# Designing a minibinder for a bacterial DUF523 protein

The target is a bacterial protein containing a DUF523 domain, and the sequence here may be just one domain of it. At the site, a strand from a 72-residue minibinder runs between two target strands, while the binder's helices lie against the target's last helix.

Target sequence: MQALGAEGRALAFCPEVAGGLPTPRPPAERQGERVVTESGLDVTAEFDRGAALALALCQQQDIRFALLKEGSPSCGSGRIYNGRFEGVSLAGEGKTTALLRRHGIAVFSEDQLPELASALALAACGSV

Starting binder: QNSAFRLLIAIGPDDVSEENFGRTLVRIARLIYEKIKDDPEARARLRENMARVTDDPRVREYLRREVERILQ

Folding the sequences together gives this model.
């Protein structure tokens, strides 16, 4: 029984699946506050729900660091696609990333594993 | 002192599996080891943190084995 999960602090989570999107799913890109698929379907509500669930999980488990996939309309930490389905990314962040950062959670991408490791090493030494 | 890691891993939208989760944690542990080098207390703390980092018993056992290899 996992009722005592307070000791486990690394959790796997997919905001897009949690928000109700299938696997596999059509490509989607951020357009301002909206997220739309290549066919034009508006999936903003699903992305916003997934982001809220990620935050709720972090708050419930006292999670302070996140490793999120770069380039995603949910999880991009420094880059997102430009919303025109051209294969072009620009500076920006996904909806989950933005929400977590507003709540003080440090977000890293797979390209920043050394930085994440440094942050975790410092936190393990109790220097928060 | 608080020795517990507090990390959410959002594994890519098509790949939520115990194996990928465990492998990511091992990669992180190796990078932490490189930063702590030969500090015996930091090495012991890394072992303790990785032993408790997840509630999934299969991932826990995998991590225990791989972290011992890193620290040897």
């Amino acid at each position: 029984m996992q009722a005592l999960g307070a000791e486990g602090r690394a959790l796997a989570f997919c905001p897009e699946v949690a928000g109700g999107l299938p696997t596999p799913r059509p490509p989607a890109e951020r357009q301002g506050e909206r997220v739309v698929t290549e066919s034009g379907l508006d999936v903003t509500a699903e992305f916003d729900r997934g982001a809220a669930l990620a935050l709720a999980l972090c708050q419930q488990q006292d999670i302070r660091f996140a490793l999120l996939k770069e380039g995603s309309p949910s999880c991009g930490s420094g880059r997102i696609y430009n919303g025109r389905f051209e294969g072009v990314s620009l500076a920006g962040e996904g909806k989950t990333t933005a929400l977590l950062r507003r709540h003080g959670i440090a977000v890293f991408s797979e390209d920043q594993l050394p930085e994440l490791a440094s942050a975790l090493a410092l936190a393990a030494c109790g220097s928060v | 002192q608080n020795s517990a890691f507090r990390l959410l891993i959002a594994i890519g939208p098509d790949d939520v599996s115990e194996e990928n989760f465990g492998r990511t944690l091992v990669r992180i542990a190796r990078l932490i080891y490189e930063k702590i080098k030969d500090d015996p207390e930091a090495r012991a703390r890394l072992r303790e943190n990785m032993a408790r980092v997840t509630d999934d018993p299969r991932v826990r056992e995998y991590l225990r084995r791989e972290v011992e290899r890193i620290l040897q």

Nothing here is measured: every structure and every effect on binding is a computed prediction. Each mutant is made from, and compared with, the best design so far. All changes are in the binder.

## The loops and the end of the strand

Does R52W+T54V reduce predicted affinity? In a binder loop, R52 forms a salt bridge with target E7, and T54 grazes target A10.

Result: Yes, predicted affinity decreases. W52 rests against target R9, and V54 has no lasting contact. Losing the charge pair may be the cost.

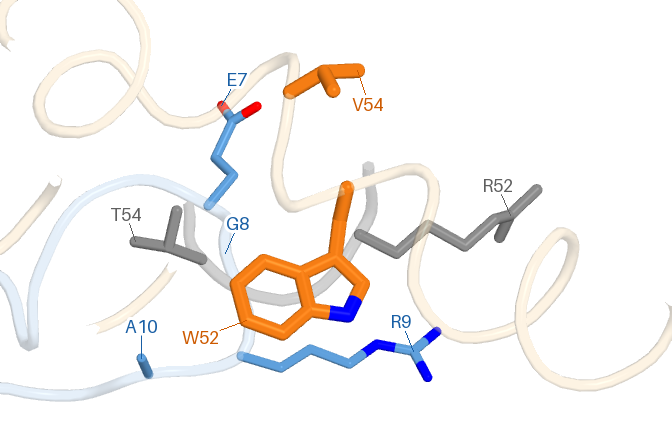
R52W+T54V near target E7, R9 and A10, with old side chains gray, new ones orange and target residues blue. Dashes in these pictures mark polar contacts in a single prediction; the discussion ignores those that don't recur across predictions.

Does I11L+V16M sacrifice modelled binding strength? Binder I11, in the strand, brushes target F13 and C14. V16, in the next loop, just reaches that C14.

Result: No, modelled strength improves, and both changes stay. L11 meets target L67 and L68, while M16 reaches target A12 and F13. These side chains probably cover the nonpolar surface better.

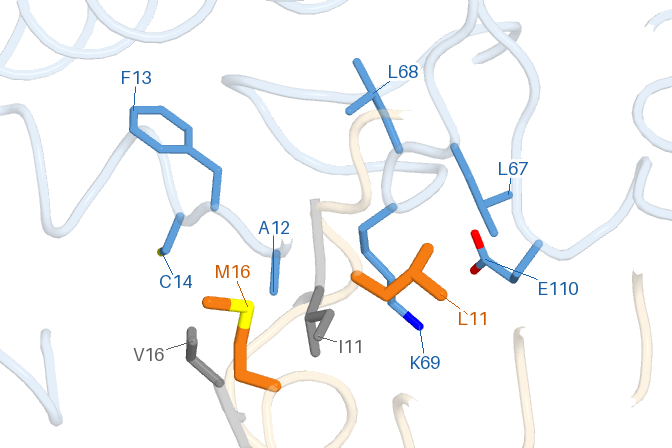
I11L+V16M near target A12, F13, L67 and L68.

Is S3A+A10I expected to compromise recognition? S3, in the binder's opening loop, skims target A123. Binder A10, in the strand, makes backbone hydrogen bonds with target L67 and K69.

Result: No, predicted recognition improves, and both are carried forward. I10 keeps those bonds and nestles against target P15 and L68, plausibly filling space that alanine leaves empty. A3 touches target A124, while binder L11 trades its L67 and L68 contacts for a backbone bond with target F13.

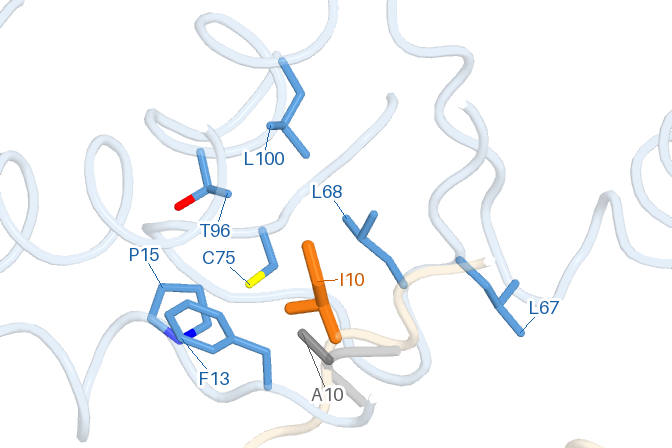
A10I among target P15, L67 and L68.

## Along the strand

Would L7A+N49Q be a better or worse variant to order? Binder L7 bonds to the backbone of target R9 and L11 and leans on target F65, A66 and L116. N49, in the second helix, hydrogen-bonds to the backbone of target A124.

Result: Worse; predicted binding drops. The binder shifts, A7 touches only target I63, and Q49 hardly reaches target G8. Alanine may be too small to hold the strand in place.

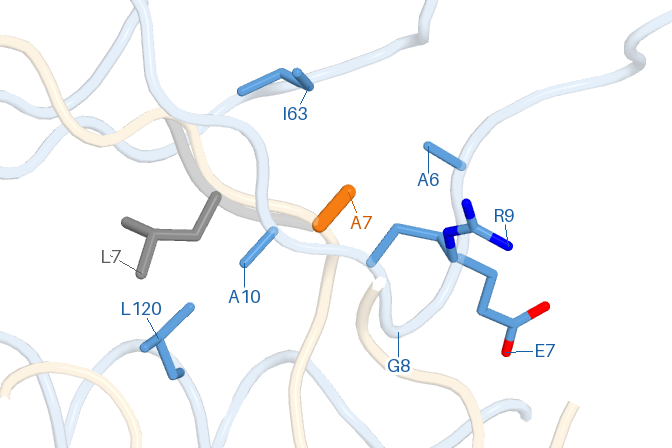
L7A near target R9, A10 and I63.

With R6D+M16V, is computed binding tightened or loosened? R6, in the strand, hydrogen-bonds to the backbone of target E7 and Q61 and lies along target D62 and I63. M16 covers target A12, F13 and C14.

Result: Greatly loosened, in the prediction. D6 puts a negative charge beside target D62, and V16 retains only target A12. Repulsion and lost coverage could both contribute.

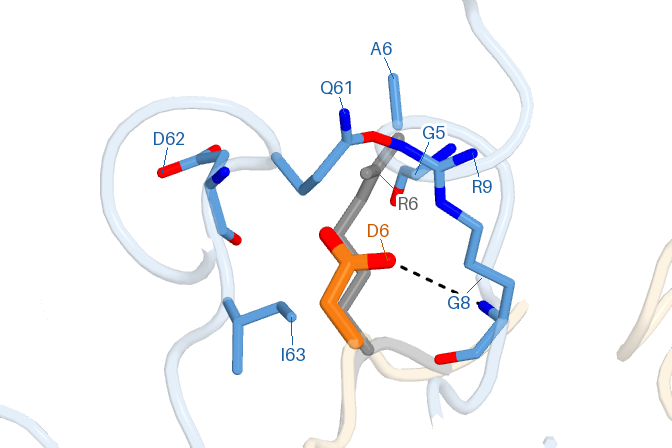
R6D beside target Q61, D62 and I63.

Does L8Y+R27E reduce computed affinity? The strand's L8 sits among target L11, F13, L57, C58 and I63. R27, in the first helix, is near the similarly charged target K69.

Result: Yes, computed affinity falls sharply. Y8 keeps the same neighbors and E27 touches target L113, so their contacts do not explain the fall. Tyrosine's bulk and hydroxyl may suit this greasy pocket poorly.

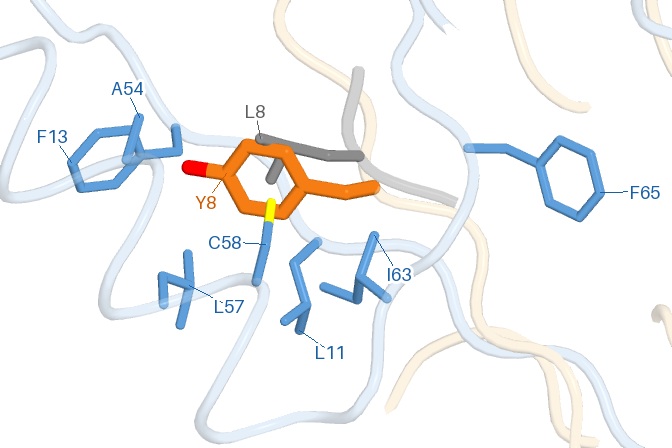
L8Y among target L11, F13, L57 and C58.

Does L7V+D39S+N49Q sacrifice predicted binding strength? L7 rests on target F65, A66 and L116. D39, in a loop, hydrogen-bonds to target S127, and N49 to the backbone of target A124.

Result: No, predicted strength improves, and all three are kept. V7 preserves the backbone pairing and touches target A10, F65, L116 and L120. S39 has no steady partner, while Q49 bonds to the backbone of target A6 and lies against A124. Valine favors strands and may fit well here, though its share of the gain is unknown. Since N49Q appears here too, L7A is the likelier cause of the earlier drop.

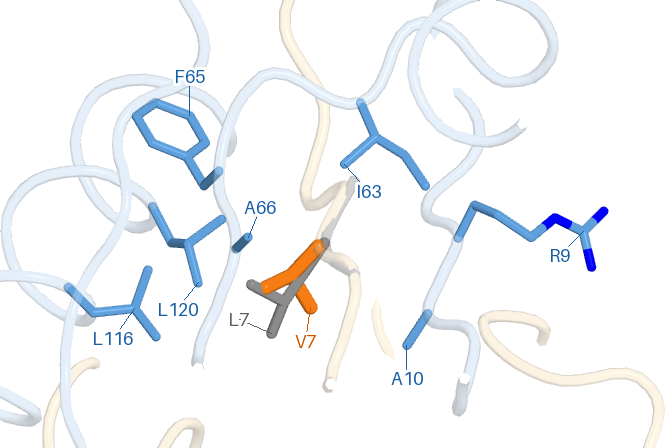
L7V near target A10, F65, L116 and L120.

Is V7D+G12Q expected to compromise recognition? V7 occupies that nonpolar patch, and G12, just past the strand, lightly touches target C14 and K69.

Result: Yes, predicted recognition suffers badly. The binder shifts, with D7 pairing along target R64 and F65 and forming a salt bridge to R64. Q12 makes a backbone bond with target F13. Burying a charge is costly, which may drive position 7 from its patch.

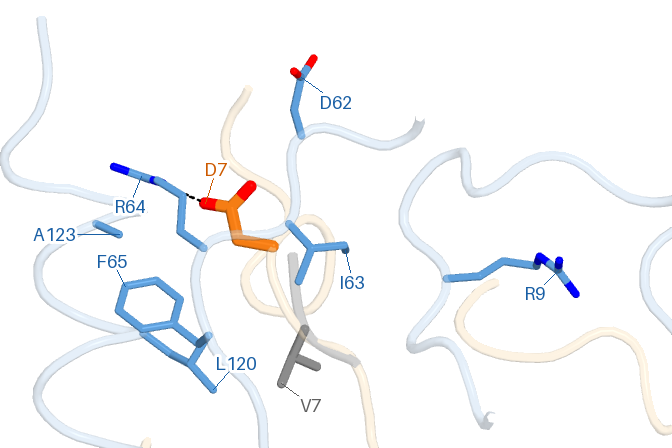
V7D near target R64, F65 and L120.

## The helices and neighboring contacts

Is I36L+R45H+L46P predicted to bind better or worse than the best design so far? I36, in the first helix, grazes target A121 and C125. In the second, R45 bonds to the backbone of target A124 and touches C125, which L46 also brushes.

Result: Far worse, by the prediction. The binder moves, and although L36 meets target A121, neither H45 nor P46 holds a contact. Proline may disrupt the helix, and histidine lacks arginine's reach.

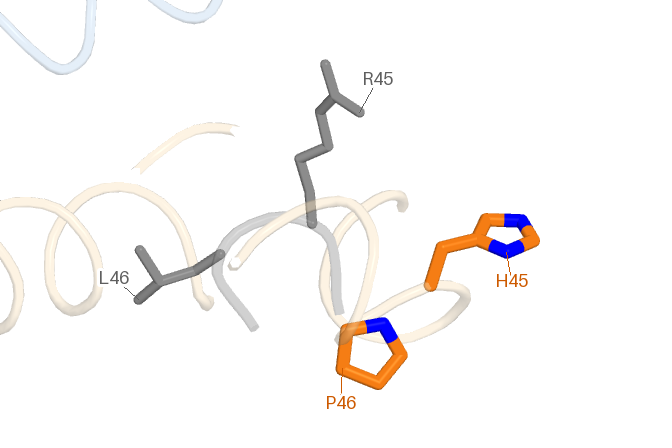
R45H+L46P, with the old binder laid onto the new pose and no target residue close enough to draw.

With V7W+L31M+L46Y, is predicted binding tightened or loosened? V7 faces target F65, L116 and L120. L31, in the first helix, touches target L113 and A117, and L46 skims target C125.

Result: Much loosened, as modelled. The binder shifts, leaving W7 against target I63 and paired with R64 and F65. M31 touches target L113 and P114, and Y46 meets C125. Tryptophan is probably too large: like alanine and aspartate here, it accompanies a displaced strand.

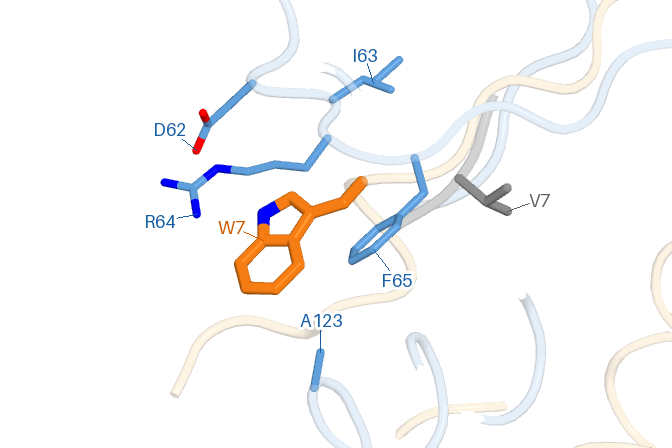
V7W near target I63, R64 and F65, with the old binder laid onto the new pose.

Does A4G+D14E reduce modelled affinity? Both are in loops. A4 touches target A6 and bonds to the backbone of target A123, while D14 has no steady partner.

Result: No, predicted affinity holds steady, and the changes are not kept. G4 retains the backbone bond, which needs no side chain, and E14 also lacks a partner.

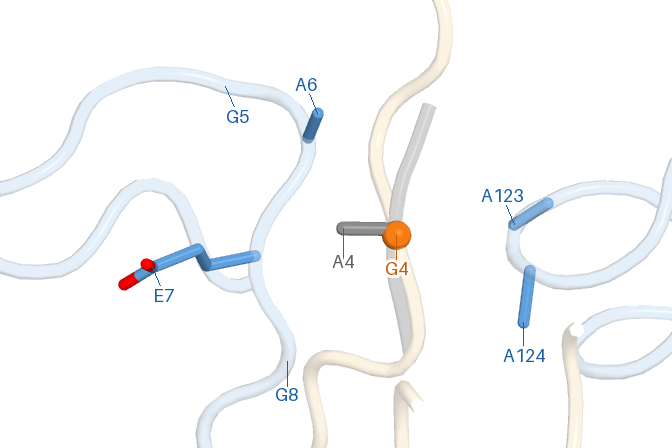
A4G near target A6 and A123.

Does P13G+I32V sacrifice computed binding strength? The loop residue P13 rests on target C14, E16, V17 and R25. I32, in the first helix, meets target A117, L120 and A121.

Result: No, modelled strength is about the same, and neither is adopted. G13 only skims its surroundings and V32 loses target L120, suggesting that these contacts are dispensable.

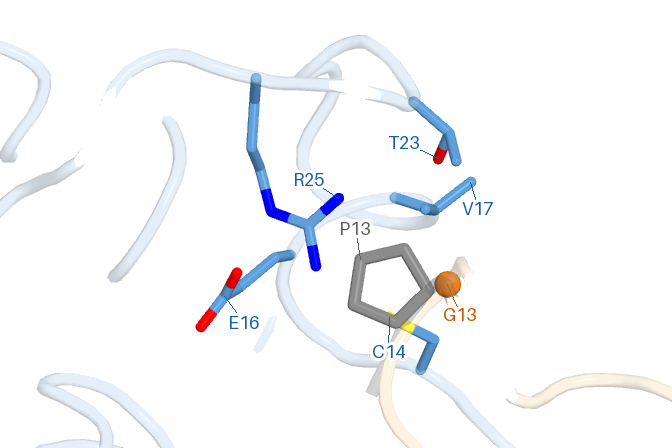
P13G near target C14, E16, V17 and R25.

Is A3M+R45Y expected to compromise recognition? A3 touches target A123, and R45 bonds to the backbone of target A124 while resting on C125.

Result: Yes, predicted recognition weakens. M3 reaches target A124 and S127. Y45 touches A124 without the hydrogen bond, and binder A4 loses its bond to target A123. The added bulk may unsettle this end of the target helix.

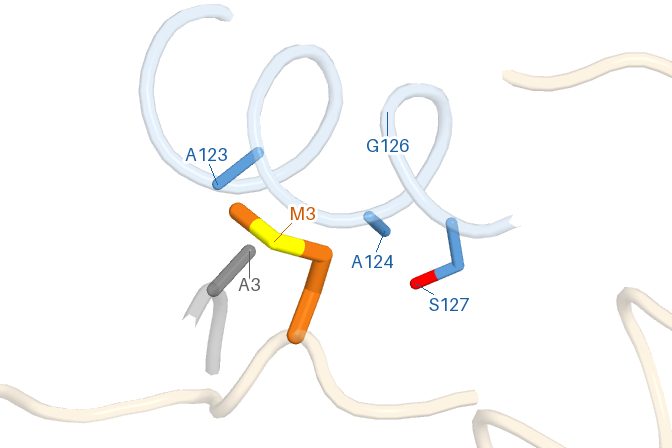
A3M near target A123, A124 and S127.

Would I32V+K35R be a better or worse variant to order? I32 meets target A117, L120 and A121. One turn along, K35 lies against target A117 and S118 and hydrogen-bonds to S118.

Result: Neither; predicted binding is about the same, so the design stays as it is. V32 again gives up target L120. R35 keeps lysine's contacts and adds target P114, so either long, basic side chain seems to serve.

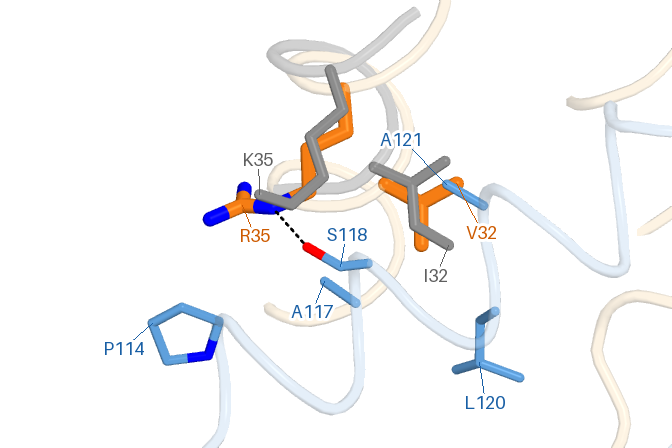
K35R+I32V along target P114, A117, S118 and L120.

## The strand beside target P15 and L68

With I10M+I32W, is modelled binding tightened or loosened? I10 sits against target P15 and L68, and I32 against target A117, L120 and A121.

Result: Loosened, according to the prediction. M10 extends to target T96 and L100, while W32 loses A117. Binder F5 and V7 both lose target L120, perhaps crowded out by the tryptophan.

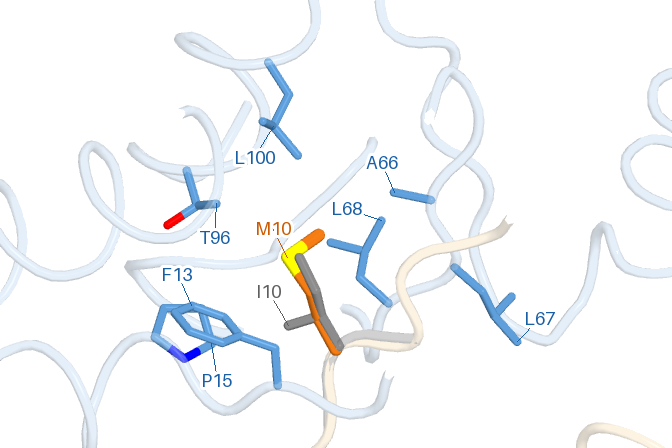
I10M among target P15, L68, T96 and L100.

Does I10M+V53W reduce predicted affinity? I10 has the same partners as before. V53, in a loop, lies along target G8, R9 and A10 and bonds to the backbone of A10.

Result: Yes, computed affinity decreases. M10 touches target L68 and T96 but loses P15, and W53 stays against target R9 and A10. Flexible methionine may brace the strand less well than isoleucine, but both mutants carrying it also add a tryptophan.

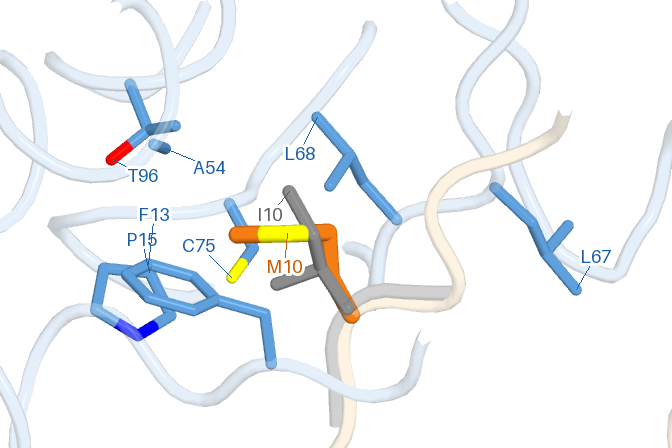
I10M near target P15, L68 and T96.

Does A3S+I10A sacrifice modelled binding strength? A3 touches target A123, and I10 fills the space by target P15 and L68.

Result: Yes, predicted strength declines. S3 only grazes the target, and A10 keeps backbone pairing without isoleucine's side-chain contacts. Reversing the earlier pair of changes supports its value, though again without separating the two.

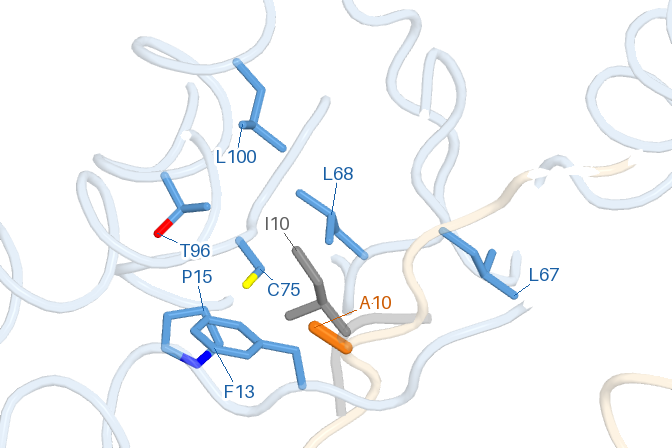
I10A near target P15, L67 and L68.

## What the target asks of a binder

The best design overall carries S3A, L7V, A10I, I11L, V16M, D39S and N49Q. It is predicted to bind far better than the start, with a confidently modelled interface.

Final binder: QNAAFRVLIILGPDDMSEENFGRTLVRIARLIYEKIKDSPEARARLREQMARVTDDPRVREYLRREVERILQ

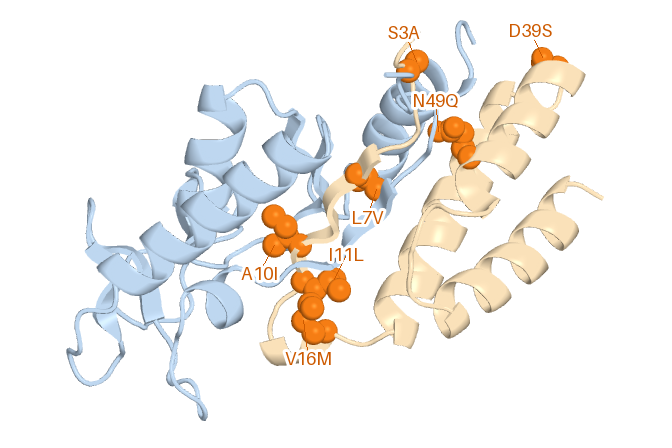
The final complex, with the target pale blue, the binder pale orange and side chains that differ from the start as orange spheres.

The predictions favor a binder strand that pairs with target R9, L11 and F13 on one side and F65 and L67 on the other. Its side chains are best medium-sized and nonpolar: valine at 7 toward target F65, L116 and L120, leucine at 8 toward F13 and L57, and isoleucine at 10 toward P15 and L68. Leucine at 11 and methionine at 16 are favored as a pair.

Around the strand, the favored design has arginines at 6, 45 and 52, and nonpolar residues at 28, 31 and 32 against the target's last helix. Positions 4, 13, 14, 32 and 35 tolerate the modest changes tried.

Because changes come in groups, blame for any one is an inference. Still, the predictions argue against tiny, charged or very large residues at 7, an acid at 6 beside target D62, tyrosine at 8, alanine or methionine at 10, and proline in the second helix.